The target is a disease resistance N-terminal domain-containing protein from Rosales.

Target sequence: MAEAILFPIAELIIETLGSAAVQEIKSFWNVEDELRELEGTLSTIKAVLIDAEKRQIHEEQVRVWLQRLEDVVYLADDLVDDIVTEGLQRQVMMPEKKKKNVVKKAFSRSYSSWKTLKMFRVLRWL

Starting minibinder sequence: MRRRRRRRRRRRRRRRERRIKRLIRKLIELFKELDMTAVTILIRELARRIGNGPDDPDDVKELYKYARLFRDLRAEEKKRKKKKK

Structure prediction before any mutation:
Amino acid sequence: MAEAILFPIAELIIETLGSAAVQEIKSFWNVEDELRELEGTLSTIKAVLIDAEKRQIHEEQVRVWLQRLEDVVYLADDLVDDIVTEGLQRQVMMPEKKKKNVVKKAFSRSYSSWKTLKMFRVLRWL
Amino acid sequence: MRRRRRRRRRRRRRRRERRIKRLIRKLIELFKELDMTAVTILIRELARRIGNGPDDPDDVKELYKYARLFRDLRAEEKKRKKKKK
């Protein structure tokens, strides 16, 4: 049950780490190595979730592990959302200040679309 | 006014950057601890299945895979603890 929810979230986080918005942040904050390592740990989690589900391992130890994993996956999701938000702000930021309100409106719409697409993909996997 | 605002804005941005870097490293640490736990559970279950009779040759292959992953995760953990000293 929790595997069915956590797998798509982990997969979406990995995809988001490769997005253009995150690419902007990787260079600016010099966090390429850290984010690559985070991607690697999430990939291992995905593999473990697949194997645990395939083998129908439903022991109490797995349930405790899934609860802890859920907490950490949602923290990672929040972090990646923050990184995407920062990257989108940098992409629409212009040296010219005159049209800040128009640019801010475009950014808000793009971020809302990203959140909607994320929810859409999670629901599709359910 | 302009230079004070830029200095304040730059300080806030650097603080956020440091916080996010620290959070990324913390998340990596937490995920690696979870990976170690999960791999241990899988190794234990695979060993139990093999001990009860070799019904599935993939169980042996998977056991080798996760034993190798456990070794690699353990080696990484030792390097991190050594660096903290």
């Amino acid at each position: 049950m929790a595997e069915a929810i956590l797998f798509p979230i982990a997969e979406l986080i990995i995809e988001t780490l490769g997005s253009a918005a995150v690419q902007e942040i990787k260079s600016f904050w010099n966090v390429e190595d850290e984010l690559r390592e985070l991607e690697g740990t999430l990939s291992t989690i995905k593999a473990v979730l697949i194997d645990a589900e395939k083998r129908q391992i439903h022991e109490e130890q797995v349930r405790v592990w899934l609860q802890r994993l859920e907490d950490v996956v949602y923290l990672a999701d929040d972090l990646v959302d923050d990184i995407v938000t920062e990257g989108l702000q940098r992409q629409v930021m212009m040296p010219e200040k005159k049209k800040k309100n128009v640019v801010k409106k475009a950014f808000s719409r793009s971020y809302s679309s990203w959140k909607t697409l994320k929810m859409f993909r999670v629901l599709r996997w359910l | 006014m302009r230079r004070r605002r830029r200095r304040r804005r730059r300080r806030r941005r650097r603080r956020r950057e440091r916080r996010i870097k620290r959070l990324i490293r913390k998340l990596i640490e937490l995920f690696k601890e979870l990976d170690m736990t999960a791999v241990t559970i899988l190794i234990r279950e695979l060993a139990r299945r093999i001990g009860n009779g070799p019904d599935d040759p993939d169980d042996v292959k998977e056991l080798y895979k996760y034993a190798r992953l456990f070794r690699d995760l353990r080696a990484e953990e030792k390097k991190r603890k050594k660096k903290k000293k």

Every structure and outcome here is a computed prediction about the binding interface, not a measurement.

## Two aromatic rings

What does L27F/L42Y do in the binder's first helix? Predicted affinity decreases sharply. In the starting design, our baseline, Leu27 rests against the target's Leu75, Ala76 and Leu79, and Leu42 against its Val48. The rings may be too bulky, but the mutant cannot be placed reliably on the target, and neither swap can be singled out.

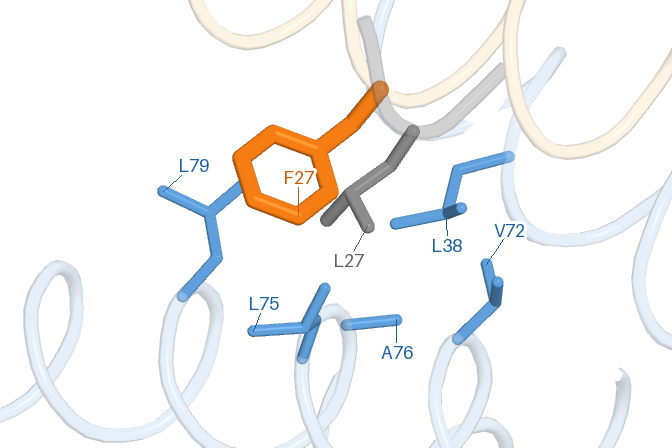
L27F near target Leu75, Ala76 and Leu79, with the old side chain gray, the new one orange and target residues blue. Dashes in these pictures mark polar contacts in a single prediction; only those that persist from model to model count as bonds in the text.

## A charge on each helix

How does R49E/K65N fare? Predicted binding is far weaker, with no dependable bound arrangement. In the baseline, binder Arg49 hydrogen-bonds to the backbone of target Arg55, while Lys65, on the binder's second helix, forms a salt bridge with target Asp51. The swaps remove the chemistry behind both links.

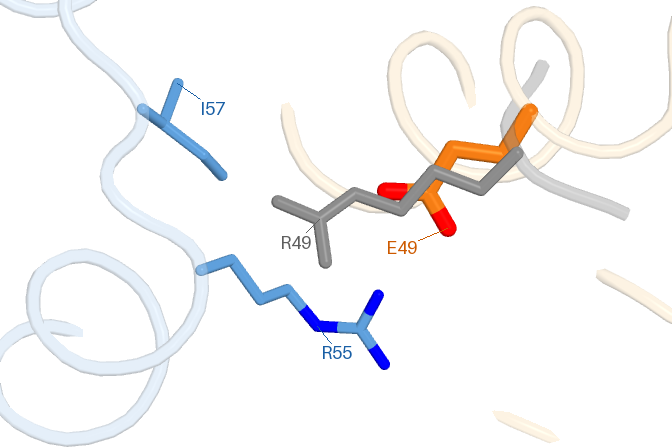
R49E beside target Arg55 and Ile57.

## From charges to rings

Does E17F/E33W/K65Y help? No, it is predicted to be deleterious. Binder Phe17 keeps contact with target Trp29 and adds Val31, but Trp33 merely touches target Arg68, where glutamate made a salt bridge, and Tyr65 loses the bridge to target Asp51. Those losses may outweigh the extra packing and the salt bridges that appear elsewhere.

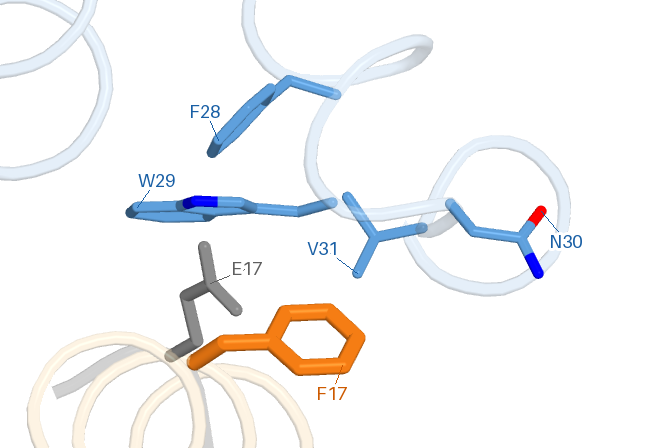
E17F among target Phe28, Trp29, Asn30 and Val31.

## Isoleucine at position 21

What happens with K21I alone? Predicted affinity decreases steeply. Binder Lys21 lies against target Trp29 and Val31 and hydrogen-bonds to the Trp29 backbone. Isoleucine keeps only the Val31 contact, and some distant packing on target Val48 and Arg55 disappears too. This site seems to need a long side chain that can donate a hydrogen bond.

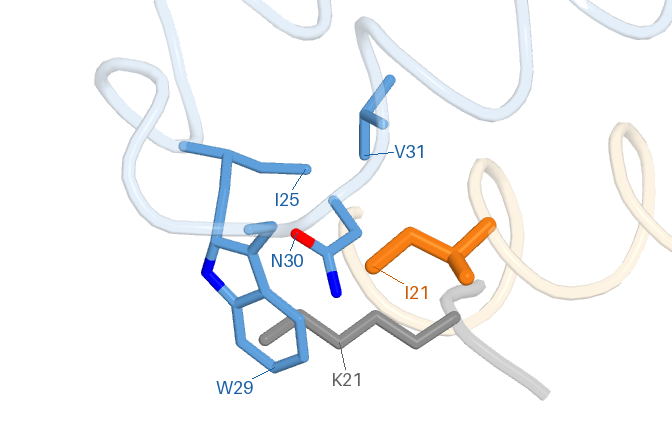
K21I near target Trp29, Asn30 and Val31.

## An amide and an acid

Can the binder accommodate R9Q/L27D? Predicted binding is much weaker, and no trustworthy complex emerges. Binder Arg9 has no lasting target contact, so suspicion falls on Asp27, which would press a charge against the target's nonpolar Leu75, Ala76 and Leu79. That swap is not tested alone, however.

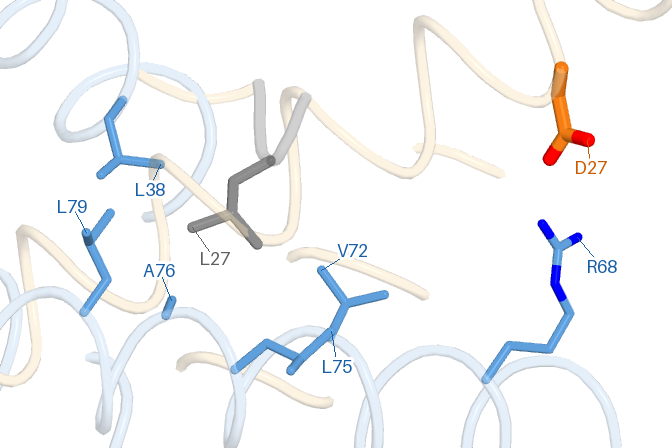
L27D, overlaid on the baseline's pose, near target Leu75, Ala76 and Leu79.

## Smaller side chains mid-helix

What if the first helix takes F31L/L34A? Predicted affinity decreases. Compared with phenylalanine, binder Leu31 gains target Ile45 but loses Leu38, Leu69, Val73 and Ala76. Binder Ala34 retains its backbone hydrogen bond to target Trp65, yet gives up leucine's packing on Trp65, Arg68, Leu69 and Val72. Together they probably leave this hydrophobic surface underfilled.

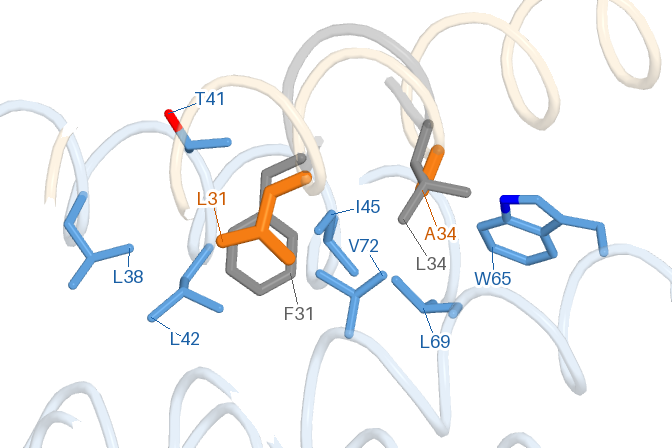
F31L/L34A facing target Leu38, Leu42, Trp65, Leu69 and Val72.

## Position 49 by itself

How does R49E behave with the binder's Lys65 intact? It is predicted to be strongly deleterious, enough by itself to leave the binding mode uncertain. An acid near target Arg55 might look attractive, but binder Arg49 bonds to that residue's backbone and packs against it. Glutamate cannot donate that hydrogen bond, which may matter more than pairing opposite charges.

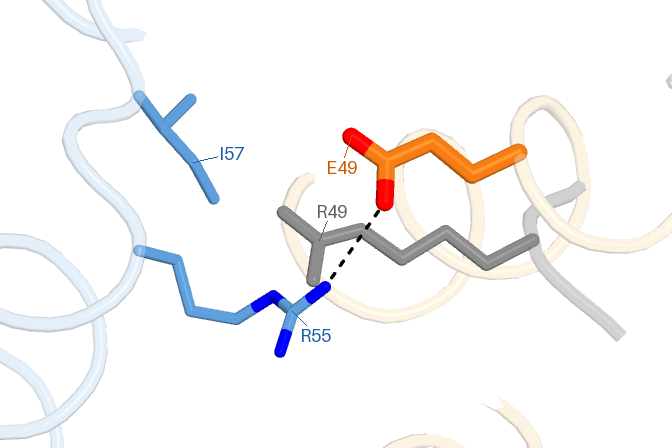
The single swap R49E next to target Arg55 and Ile57.

## Reshaping two leucines

What comes of L23I/L34M? Predicted binding is weaker. The binder shifts, and its Ile23 now reaches target Leu17, Leu75 and Ala76 as well as Leu79. Binder Met34 touches target Ile45 and Trp65 but loses the backbone hydrogen bond and the contacts with Arg68, Leu69 and Val72. Shape appears to count even when both replacements are hydrophobic.

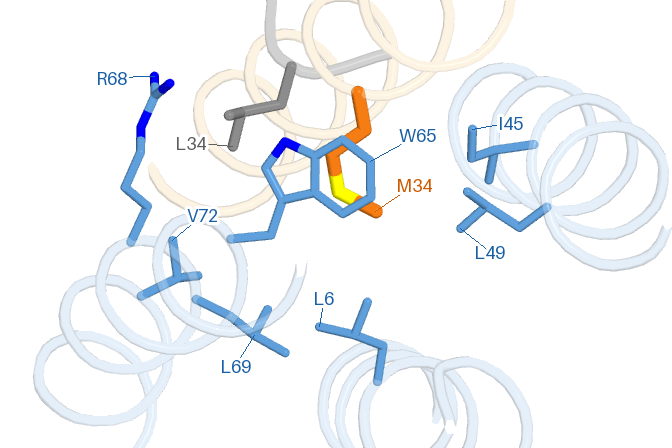
L34M amid target Ile45, Trp65, Arg68, Leu69 and Val72.

## Polar swaps at 31 and 35

Is F31E/D35Q an improvement? No, predicted affinity decreases greatly, leaving no reliable pose to inspect. In the baseline, binder Asp35 touches target Thr44 and Ile45, while Phe31 nestles among target Leu38, Leu42, Leu69 and their neighbors. Burying a charge in place of that ring is the likelier problem, though the glutamine may contribute.

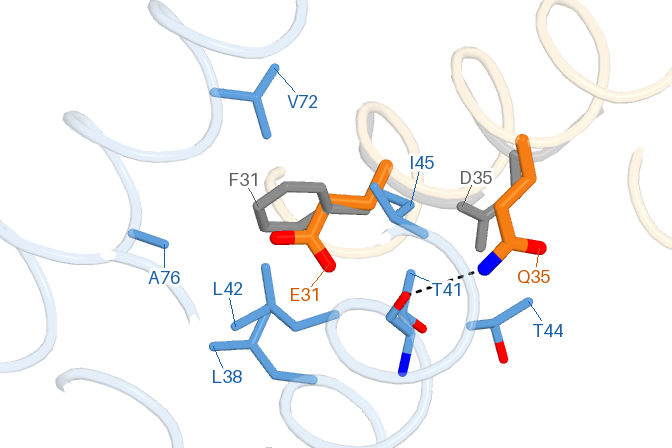
F31E/D35Q near target Leu38, Leu42, Thr44 and Ile45.

## Longer side chains at 23 and 42

Where does L23R/L42M lead? Predicted affinity increases, and this mutant becomes the baseline. Binder Arg23 still lies against target Leu79 and adds a salt bridge to Asp82. The binder's flexible Met42 extends beyond target Val48 to Asp51, Ala52 and Ile57, and binder Arg48 now pairs with target Glu59. Either swap, or both, could supply the gain.

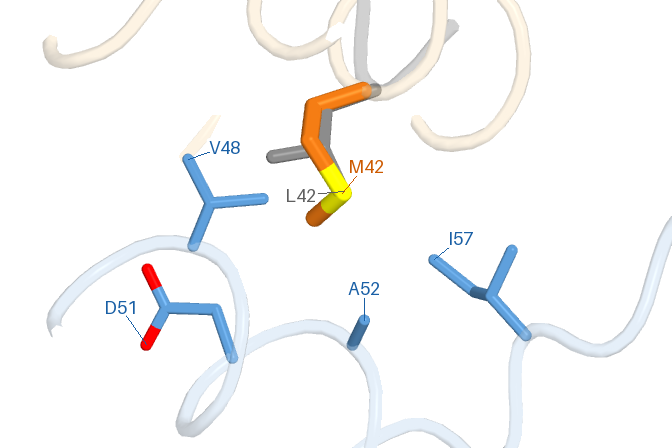
L42M beside target Val48, Asp51, Ala52 and Ile57.

## Near the binder's tail

Does R80L matter? It is predicted to be neutral and is not kept. Position 80 sits late in the binder's second helix, where neither arginine nor leucine makes sustained contact with the target.

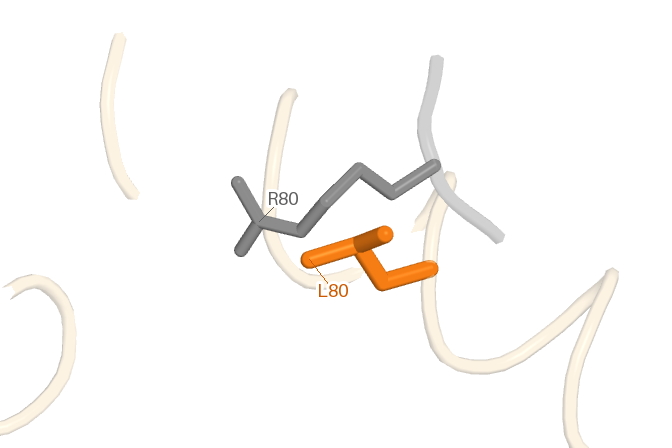
R80L, with no target residue close enough to draw.

## Tyrosine at position 20

What about I20Y in the first helix? Predicted binding is stronger, so the swap joins the baseline. Binder Ile20 at this stage touches only target Trp29. Tyrosine also reaches Leu79 and Glu86 on the target and hydrogen-bonds to the latter. A broad ring with a polar tip seems well suited to this border between hydrophobic and acidic residues.

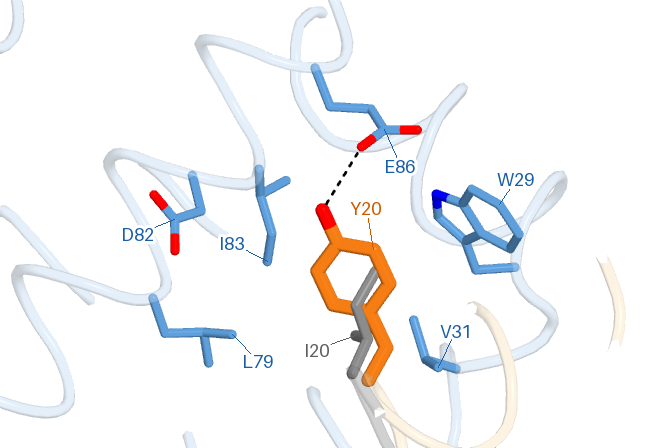
I20Y among target Trp29, Leu79, Asp82, Ile83 and Glu86.

## Two lysines and a valine

How does R23K/A38K/E62V compare? Predicted affinity decreases. Binder Lys23 holds on to target Leu79 but lacks arginine's salt bridge to Asp82. Binder Lys38 meets target Val48 and Trp65 as alanine did, bringing a charge to a nonpolar spot. These costs may exceed any relief from Val62, which removes a second-helix acid near target Asp51 and touches Arg55.

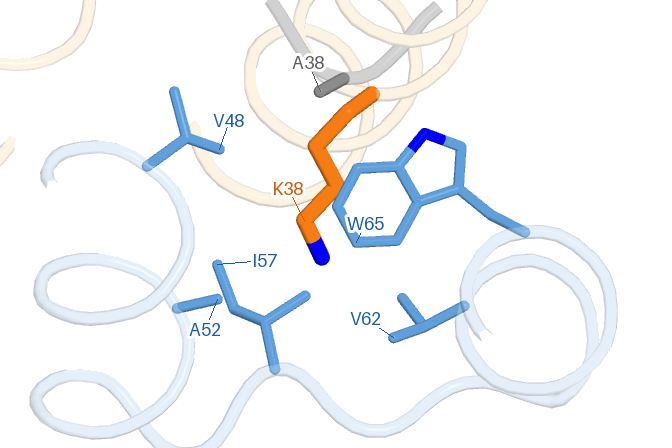
A38K near target Val48, Val62 and Trp65.

## An isomer at position 24

Does moving a methyl branch with I24L change anything? Predicted affinity is about the same, and the baseline stays. Both side chains contact target Val31, Glu34, Leu35 and Leu79, suggesting that either shape fits. Nearby, some backbone hydrogen bonds are lost and another forms.

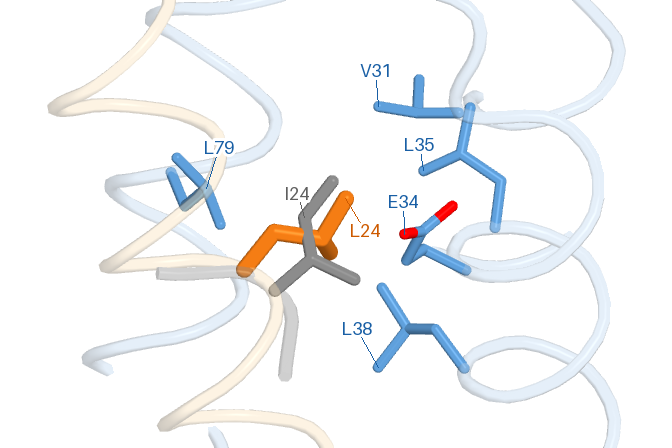
I24L against target Val31, Glu34, Leu35 and Leu79.

## Neighbors at 20 and 21

What is the effect of Y20F/K21R? The pair is predicted to be neutral and is set aside. Binder Phe20 loses the hydrogen bond to target Glu86 but covers Trp29, Leu79, Asp82 and Ile83. Binder Arg21 bonds to the target backbone at Trp29 and Asn30 and forms a salt bridge with Glu34. Perhaps tyrosine's hydroxyl is dispensable, or perhaps arginine compensates.

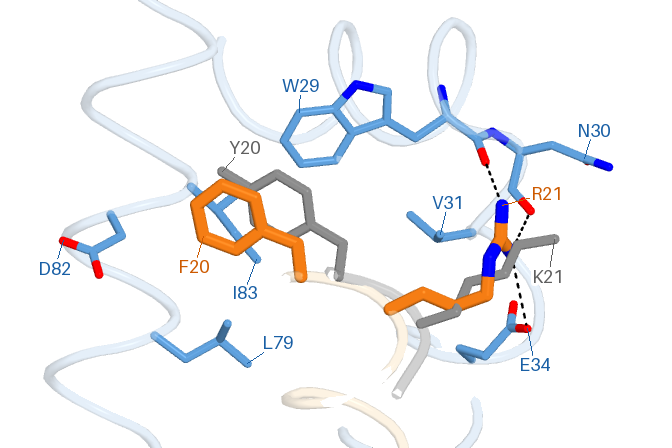
Y20F/K21R near target Trp29, Asn30, Glu34 and Leu79.

## Valine at position 34

Can L34V match the baseline? No, predicted binding is weaker. Binder Val34 preserves the backbone hydrogen bond to target Trp65 and still touches Trp65 and Leu69, but falls short of Arg68 and Val72. The earlier alanine and methionine mutants also lose those contacts, suggesting that leucine's particular shape suits this site.

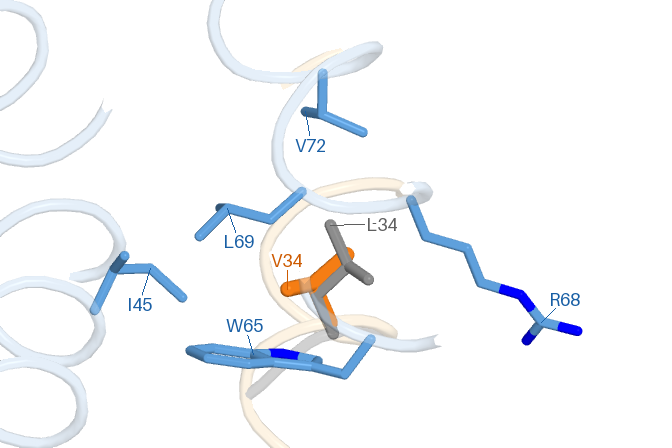
L34V facing target Trp65, Arg68, Leu69 and Val72.

## Three swaps along the first helix

How does R13K/I24L/D35L turn out? It is predicted to be beneficial and becomes the baseline. Binder Lys13 keeps arginine's contacts with target Phe28 and Trp29, Leu24 adds target Ile83, and Leu35 reaches target Ile45 as well as Thr44. Since I24L alone is neutral, replacing an acid beside nonpolar Ile45 is a plausible explanation, but no mutant isolates it.

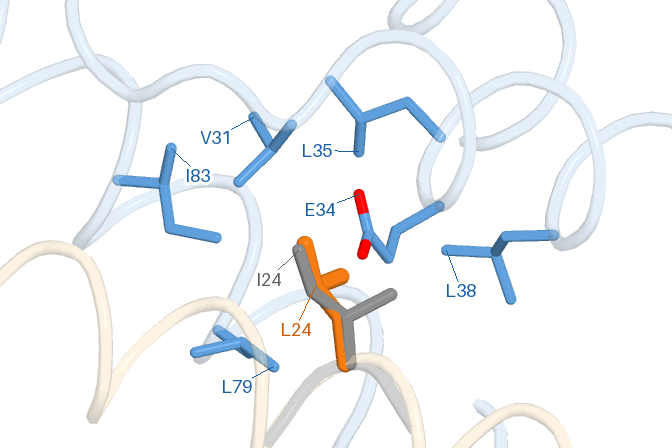
I24L among target Val31, Leu35, Leu79 and Ile83.

## The resulting design

The best design overall carries R13K/I20Y/L23R/I24L/D35L/L42M. Its predicted binding is far stronger than the starting design's, and its interface is modelled with confidence.

Final sequence: MRRRRRRRRRRRKRRRERRYKRRLRKLIELFKELLMTAVTIMIRELARRIGNGPDDPDDVKELYKYARLFRDLRAEEKKRKKKKK

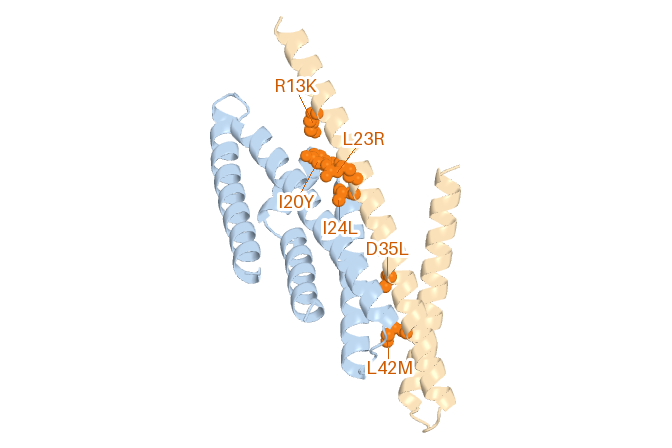
The whole final complex, with the target pale blue, the binder pale orange and side chains that differ from the start as orange spheres.

## What this target wants

The predictions favor a long binder helix with a closely fitted hydrophobic face: leucine at 27 and 34, phenylalanine at 31, and leucine or isoleucine at 24. An aromatic ring at 20 extends that face over target Trp29 and Leu79. Binder Leu35 and Met42 add packing, though each arrives alongside other swaps.

Around this core, the predictions favor long, positively charged side chains. Binder Lys21, or possibly arginine there, and Arg49 donate hydrogen bonds to the target's backbone, while Arg23 pairs with target Asp82.

The predictions argue most directly against isoleucine at binder position 21, valine at 34 and glutamate at 49. The combined swaps also caution against putting charges on the hydrophobic face, crowding positions 27 and 42 with rings, and trading salt bridges for aromatic bulk.